# Side-chain swaps in an antibody Fv against an Imm7 family immunity protein

The target was an Imm7 family immunity protein from Longimicrobium sp.: MFEYHAWAMLEPEGGSEAEDALADALNARIAELDDATRESFRVTRLNALMVHASGLRNRTQGAVLSLFEWLARECPQAYGLIYFRGEDLGADGLYRFEVMRIHRGTIQYLEDRYFTDAP

The starting Fv, numbered sequentially along each chain: VH: EVQLVESGGGLVQPGGSLRLSCAASGYTYSGYLINWVRQAPGKGLEWVGDIDIKFNLLNYNQNFKDRFTISRDKSKNTAYLQMNSLRAEDTAVYYCARILDEKKDDFALAYWGQGTLVTVSS VL: DIQMTQSPSSLSASVGDRVTITCRASESISNDYSDYLNWFQQKPGKAPKLLIYSASKLQSGVPSRFSGSGSGTDFTLTISSLQPEDFATYYCHQDYDSEGAFGQGTKVEIK

The two are predicted to dock like this:
């Protein structure tokens, strides 16, 4: 099992035209994913451009993480958190979430501080 | 073109250790999931485990998890299989293999190395 | 764990014969999106070669005499006209989950 819970706030410079262009590029990237992974994504524009993705997959889906890495590079103003874990990372009976943090064009991989115990 | 080269096989005594390497190269960088598959002489294929080299995401066949560890060197695009407490039944050809296309959810093992032989005997 | 069982374990056939090999999963390896069953050919001393993925899709460079069918738990590999180079062992493999189970193999011998 591969589990992910992700969000990003996208605040590109250049007003509504920049936001529209980023939304188009983002939606094009999401459209390249397999059907199951694609269905886990939602792009919203409720006063801001945002992307959300959550899923529990039978297999590792590194393409989800790669999409958020692309987003961090494409939009340096973006910030967000991507919680994820693989099945064998939790084999000791603990959650073992990792967190990809995107902020100011930088990507960090952090240990989760909230689910440090057993499910 | 995707190429996979295993190395590190050889003769080892029971109870010993050995580390195998799988160096991956190729034009496509989508999906970094490298699998280890073994085949004992005259026997079928047995999946050992896999690793996503980019994100360090691991899966193991539970039969091997206590004795085998999969790791990576991201800068060399290389996966490793550390085998400890080796037994005669671990004698096999060890292959590494890469999936077809992660973005399309095609995890069929499309690209294989030549294999490296591990012999565990007194 | 999903167990994969092939039938037969071995067979003998003549060049030109139609050959079928079956693979059964202990639970469904299909969903609304795909059938997660792959077929491999292996010749002595060689690495396995992917023939069929997603139950029925032909891998690039594989002759059209190879075909796959099935869904859910029951799958079939067919060789429509057996050739001398098809003497090999054939394996099914599921990629439905991360366990990646193989069938035990089917050895095809030419009479």
């Amino acid at each position: 099992m591969f589990e992910y819970h992700a969000w990003a706030m996208l605040e590109p410079e250049g007003g509504s035209e920049a936001e529209d262009a980023l939304a188009d590029a983002l939606n094009a990237r999401i459209a390249e994913l397999d059907d199951a992974t694609r269905e886990s994504f939602r792009v919203t524009r409720l006063n801001a451009l945002m992307v959300h993705a959550s899923g529990l997959r039978n297999r590792t889906q590194g393409a989800v993480l790669s999409l958020f890495e692309w987003l961090a590079r494409e939009c340096p103003q973006a910030y967000g958190l991507i919680y994820f874990r693989g099945e064998d990372l939790g084999a000791d009976g603990l959650y073992r979430f990792e967190v990809m943090r995107i902020h100011r064009g930088t990507i960090q991989y952090l240990e989760d501080r909230y689910f440090t115990d057993a499910p | 073109e995707v190429q996979l080269v295993e190395s590190g096989g050889g003769l080892v005594q029971p109870g010993g250790s050995l580390r195998l390497s799988c160096a991956a190269s190729g034009y496509t960088y989508s999906g970094y999931l490298i699998n280890w598959v073994r085949q004992a002489p005259g026997k079928g294929l047995e999946w050992v485990g896999d690793i996503d080299i980019k994100f360090n995401l691991l899966n193991y066949n539970q039969n091997f998890k206590d004795r085998f560890t999969i790791s990576r060197d991201k800068s060399k695009n290389t996966a490793y299989l550390q085998m400890n407490s080796l037994r005669a039944e671990d004698t096999a050809v060890y292959y590494c293999a890469r999936i077809l296309d992660e973005k399309k959810d095609d995890f069929a093992l499309a690209y294989w190395g030549q294999g490296t032989l591990v012999t565990v005997s007194s | 764990d999903i167990q994969m069982t092939q039938s037969p374990s071995s067979l003998s056939a003549s060049v030109g014969d139609r050959v079928t090999i079956t693979c059964r999963a202990s639970e469904s390896i299909s969903n609304d999106y795909s059938d997660y069953l792959n077929w491999f050919q292996q010749k002595p001393g060689k690495a396995p070669k992917l023939l069929i993925y997603s139950a029925s899709k032909l891998q690039s460079g594989v002759p059209s005499r190879f075909s796959g069918s099935g869904s859910g738990t029951d799958f079939t590999l067919t060789i429509s006209s057996l050739q001398p180079e098809d003497f090999a062992t054939y394996y099914c493999h599921q990629d439905y989950d991360s366990e990646g189970a193989f069938g035990q193999g089917t050895k095809v011998e030419i009479k």

All structures and binding effects here are computational predictions, not experimental measurements.

1. Heavy-chain K103I, in CDR-H3, was predicted to boost binding. Lys103 had formed a salt bridge with the target's Glu32 and a backbone-to-backbone hydrogen bond with its Asp34. Isoleucine kept the backbone bond and traded the ion pair for packing against Glu32 and Leu33. An exposed salt bridge often earns little in water, so covering nonpolar surface may have been worth more. This design became the incumbent, and Ile103 was carried forward.

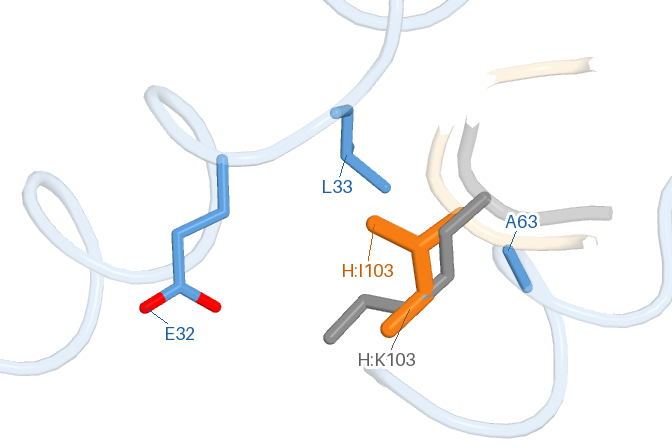
Heavy-chain K103I, with the old side chain in gray, the new one in orange, and the target's Glu32, Leu33 and Ala63 in blue. Throughout, dashed lines are the polar contacts of just the one model drawn; the description keeps to bonds found in a majority of the models.

2. Light-chain Y33I, in CDR-L1, brought a large predicted loss. Tyr33 had lain along a target helix, against Asp35, Ala36 and Glu39, with a hydrogen bond to Glu39. Isoleucine reached only Ala36. Short, branched and nonpolar, it seemed a poor partner for this acidic surface, and tyrosine stayed.

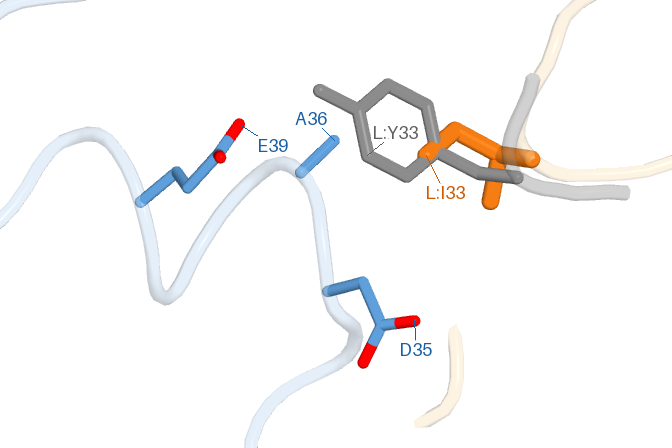
Light-chain Y33I beside the target's Asp35, Ala36 and Glu39.

3. Light-chain S98L, in CDR-L3, was predicted to destabilize the complex severely. Ser98 had rested against the target's Arg59, and leucine touched both Arg59 and Glu87. It may have crowded those charged groups without offering them hydrogen bonds. Light-chain Tyr96 and heavy-chain Phe55 also lost some packing, and the swap was dropped.

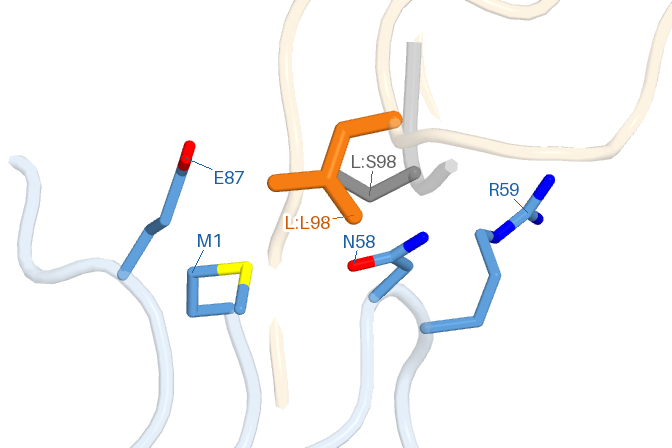
Light-chain S98L with the target's Met1, Asn58, Arg59 and Glu87.

4. Heavy-chain D52N, in CDR-H2, left predicted binding about the same. Aspartate and asparagine both only grazed the target's Gly62, so the charge here apparently mattered little. Elsewhere, heavy-chain Asp50 gained a salt bridge to the target's Arg59, while heavy-chain Asn59 lost its hydrogen bond to the target's Thr60. The incumbent stood.

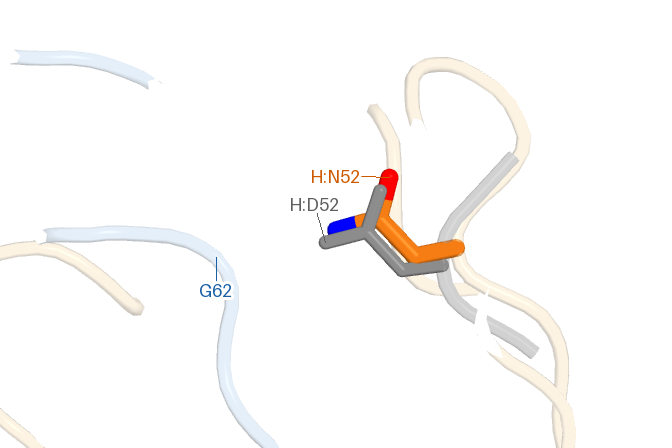
Heavy-chain D52N near the target's Gly62.

5. Light-chain Y96F, in CDR-L3, made no appreciable difference to predicted binding. Tyr96 had packed against the target's Asn58 and hydrogen-bonded to it through its own backbone. Phenylalanine lost the packing but kept the bond, which suggested that the hydroxyl was dispensable. Tyrosine was retained.

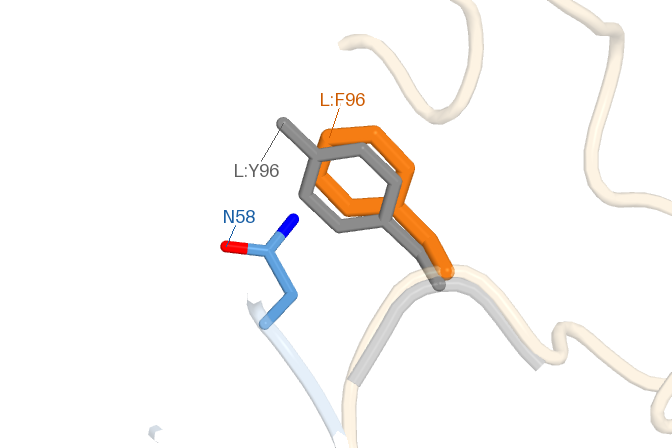
Light-chain Y96F next to the target's Asn58.

6. Heavy-chain F55L and L57E in CDR-H2, with K104R in CDR-H3, were together predicted to diminish binding. Phe55 had covered the target's Gly62, Leu65, Ser66, Glu69, Met100 and Tyr109, whereas leucine touched only Leu65 and Tyr109. Heavy-chain Leu57 had packed against the target's Phe2, Thr60 and Phe84; glutamate gave that up and sat near the like-charged target Glu98. Arg104 simply kept lysine's hydrogen bond to the backbone of the target's Glu32. Lost hydrophobic packing was the likely cause, though no swap could be blamed individually, and none was kept.

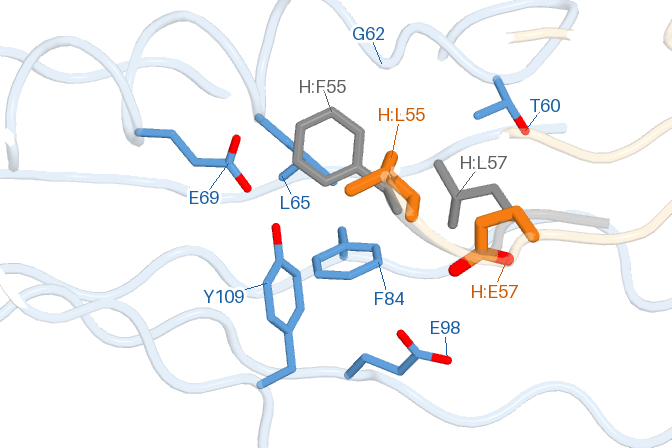
Heavy-chain F55L and L57E among the target's Thr60, Gly62, Leu65, Glu69, Phe84, Glu98 and Tyr109.

7. Heavy-chain F107Y, in CDR-H3, was predicted to be neutral. The ring still packed against the target's Arg59, and tyrosine added a hydrogen bond to the backbone of the target's Thr60. Heavy-chain Asp105 gained polar contacts with Arg59, but heavy-chain Glu102 and light-chain Asp97 lost hydrogen bonds to the target. These shifts may have cancelled, and Phe107 remained.

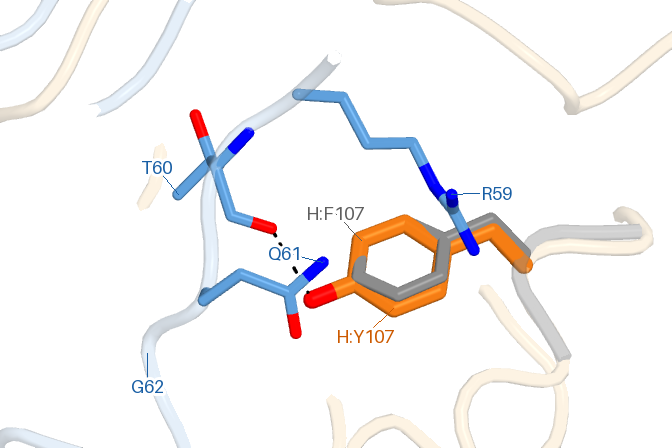
Heavy-chain F107Y with the target's Arg59, Thr60, Gln61 and Gly62.

8. Heavy-chain F55N, D105H and F107N came with a large predicted loss. Asn55 hydrogen-bonded to the target's Tyr109, but of the ring's broad packing it retained only the target's Leu65. In CDR-H3, Asp105 had formed a salt bridge with the target's Arg57 and a hydrogen bond with its Gln61; histidine merely packed against these and their neighbors. Asn107 still touched the target's Arg59, with a smaller surface. Removing both aromatic rings plausibly hurt, but the effects could not be separated. The incumbent was unchanged.

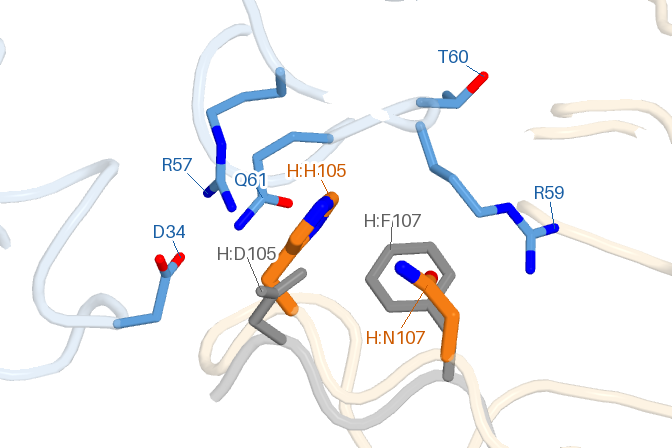
Heavy-chain D105H and F107N with the target's Asp34, Arg57, Arg59, Thr60 and Gln61.

9. Heavy-chain D52Q produced neither a predicted gain nor a loss. Despite its extra length, glutamine brushed the target's Gly62 as lightly as aspartate had. As with asparagine, the position seemed too peripheral for a modest polar swap to matter, and it was not adopted.

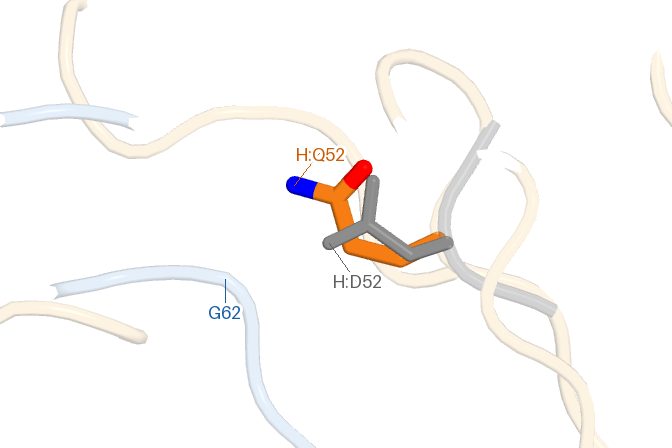
Heavy-chain D52Q near the target's Gly62.

10. Light-chain Y33D was predicted to destabilize the complex. Aspartate lost tyrosine's packing along the helix and its hydrogen bond to the target's Glu39, and it placed a negative charge close to the target's Asp35. Repulsion probably compounded the lost contact, and the swap was discarded.

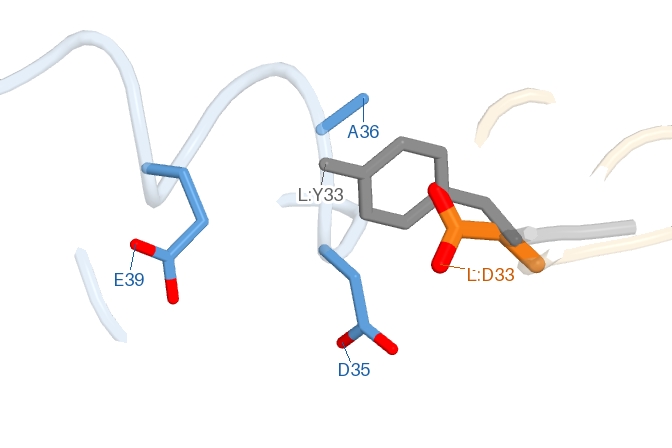
Light-chain Y33D facing the target's Asp35, Ala36 and Glu39.

11. Light-chain Y33L gave a predicted loss. Leucine preserved packing on the target's Asp35 and Ala36, which may explain why it fared less badly than isoleucine. It no longer reached the target's Glu39 and had no polar group to offer, so nonpolar bulk alone appeared insufficient. Tyrosine stayed.

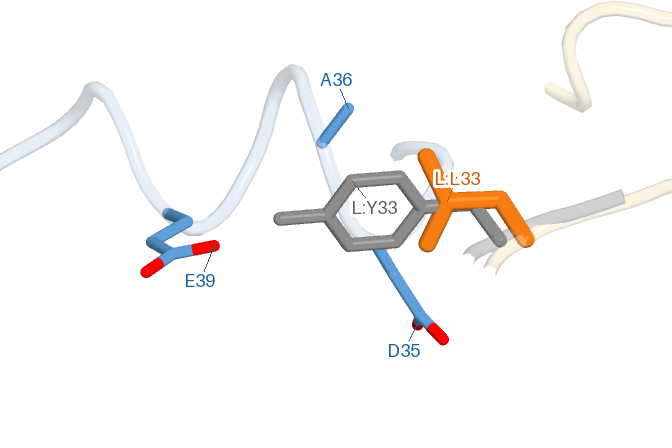
Light-chain Y33L against the target's Asp35, Ala36 and Glu39.

12. Heavy-chain L57R, combined with light-chain D97F and S98E, left the predicted stability of the complex about level. The new heavy-chain arginine exchanged leucine's hydrophobic packing for a salt bridge to the target's Glu98. Light-chain Phe97 kept aspartate's backbone hydrogen bond to the target's Arg59. The new light-chain glutamate went well beyond serine, forming a salt bridge with the target's Arg59, hydrogen-bonding to its Thr60 and packing against its Leu89. Those additions may have offset the packing lost in CDR-H2, but none of the swaps was tested alone or carried forward.

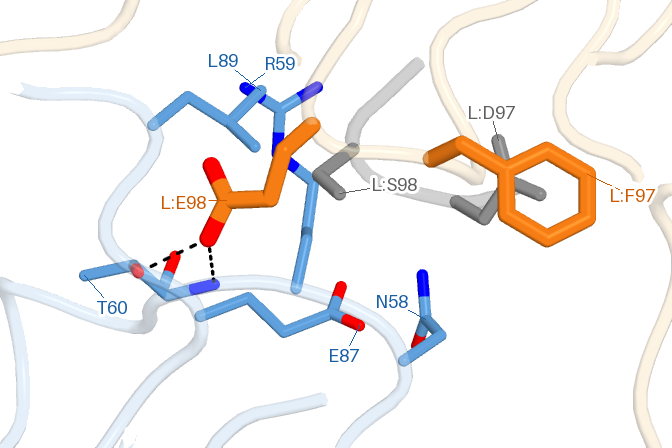
Light-chain S98E and D97F with the target's Asn58, Arg59, Thr60, Glu87 and Leu89.

13. Light-chain Y33N was predicted to leave binding essentially unchanged. Asparagine gave up tyrosine's contact with the target's Glu39, but hydrogen-bonded to the target's Asp34 and to the backbone of Asp35 and Ala36, while still packing on Ala36. A small, neutral polar group could apparently replace the ring by engaging the start of the helix. The incumbent nevertheless stood.

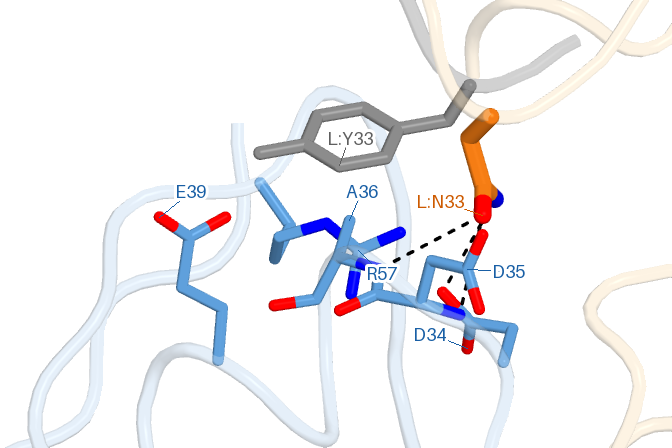
Light-chain Y33N with the target's Asp34, Asp35, Ala36, Glu39 and Arg57.

14. Light-chain Y33R was predicted to diminish binding. Arginine packed against the target's Asp35 and Ala36 and replaced tyrosine's hydrogen bond to the target's Glu39 with a salt bridge, so the contacts did not explain the result. The cost of ordering and desolvating a long, charged side chain was one possibility. Tyr33 was kept.

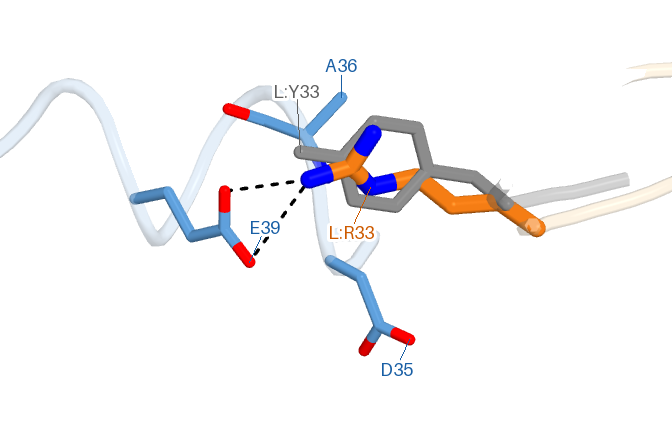
Light-chain Y33R alongside the target's Asp35, Ala36 and Glu39.

15. Heavy-chain D52N, K54E and D105G together yielded a predicted gain. Asn52, neutral on its own earlier, again only grazed the target's Gly62. In CDR-H2, Lys54 had paired with the target's Glu69 but lain near its Arg73; glutamate removed that repulsion while introducing another with Glu69. Gly105 gave up aspartate's bonds to the target's Arg57 and Gln61, but also removed a negative charge pressed against the target's Asp34. That relief, or a more flexible loop, may have helped, though the contacts gave no clear explanation and no single swap could take the credit. This design became the incumbent, with all three swaps carried forward.

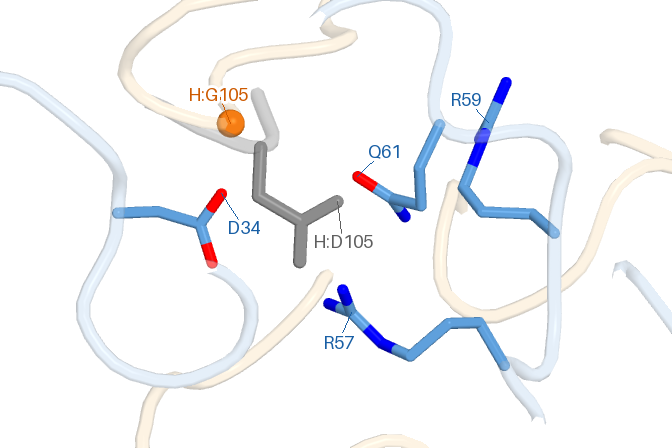
Heavy-chain D105G with the target's Asp34, Arg57, Arg59 and Gln61.

16. Heavy-chain E54K and G105D, with light-chain D95T in CDR-L3, were predicted to destabilize the complex. The reversions restored salt bridges to the target's Glu69 and Arg57, along with the repulsions from its Arg73 and Asp34. Thr95 kept aspartate's backbone hydrogen bond to the target's Arg59. Elsewhere, heavy-chain Lys65 lost a salt bridge to the target's Asp88, and heavy-chain Ile103 lost its packing on the target's Glu32. The result was consistent with Glu54, Gly105 or both being useful, although Thr95 could have contributed to the loss. The incumbent was retained.

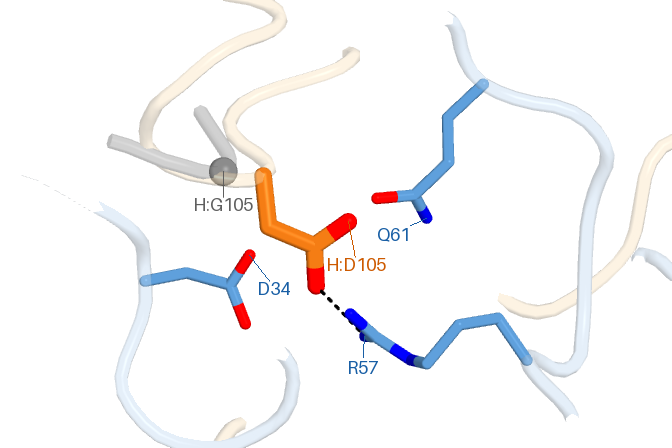
Heavy-chain G105D with the target's Asp34, Arg57 and Gln61.

17. Light-chain Y96S had little predicted effect on binding. In the incumbent, Tyr96 had packed against and hydrogen-bonded to the target's Asn58, which serine scarcely reached. Taken with the phenylalanine design, this suggested that the side chain contributed little. The swap was not adopted.

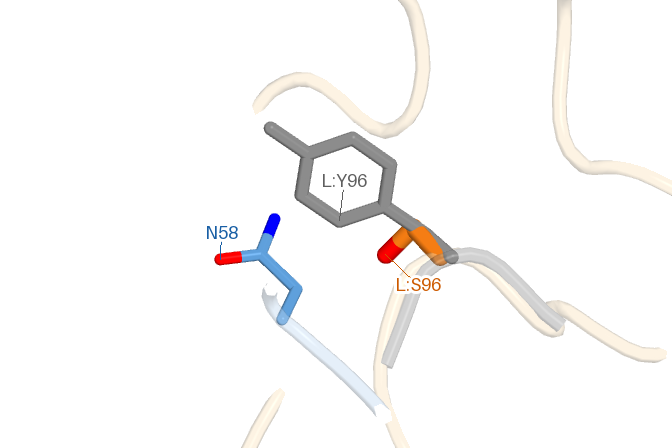
Light-chain Y96S next to the target's Asn58.

The best overall was design 15, which carried heavy-chain D52N, K54E, K103I and D105G with an unaltered light chain. It showed a large predicted gain over the start, and its interface was modelled with confidence.

Its sequence was: VH: EVQLVESGGGLVQPGGSLRLSCAASGYTYSGYLINWVRQAPGKGLEWVGDINIEFNLLNYNQNFKDRFTISRDKSKNTAYLQMNSLRAEDTAVYYCARILDEIKGDFALAYWGQGTLVTVSS VL: DIQMTQSPSSLSASVGDRVTITCRASESISNDYSDYLNWFQQKPGKAPKLLIYSASKLQSGVPSRFSGSGSGTDFTLTISSLQPEDFATYYCHQDYDSEGAFGQGTKVEIK

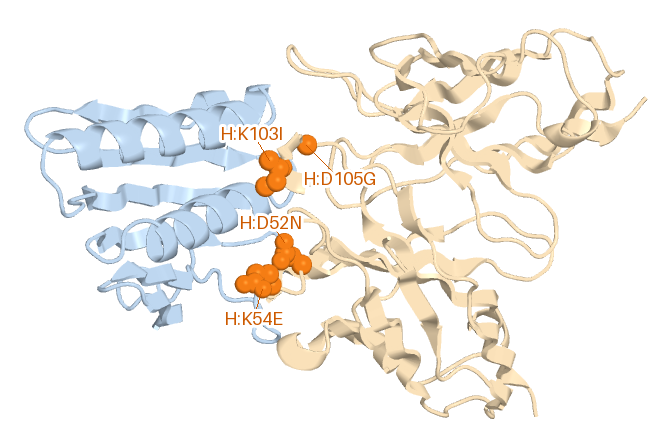
The whole final complex, with the target in pale blue, the Fv in pale orange and the side chains that differ from the start as orange spheres.

Against this target, the predictions favored a nonpolar side chain at heavy-chain 103, where isoleucine packed on the target's Glu32, Leu33 and Ala63 and kept a backbone bond to Asp34. They also favored retaining heavy-chain Phe55 on the target's Gly62 to Glu69 helix and an aromatic ring at heavy-chain 107 on its Arg59. Heavy-chain Leu57 covered the target's Phe2 and Phe84, though arginine was tolerated there alongside other swaps. The evidence for the importance of these three positions came from combined swaps, as did the preference for heavy-chain Glu54 and Gly105.

At light-chain 33, the predictions favored an uncharged side chain capable of hydrogen bonding, tyrosine or asparagine, although the tyrosine's bond to the target's Glu39 was absent from the final model. Light-chain 98 appeared to suit a polar residue, while light-chain 95 and 97 held the target's Arg59 through their backbones. Heavy-chain 52 and light-chain 96 tolerated the swaps tried.

The predictions argued against aliphatic or charged residues at light-chain 33, leucine at light-chain 98, and probably shrinking heavy-chain Phe55. They also gave no reason to pursue salt bridges for their own sake, since both predicted gains came in designs that gave them up.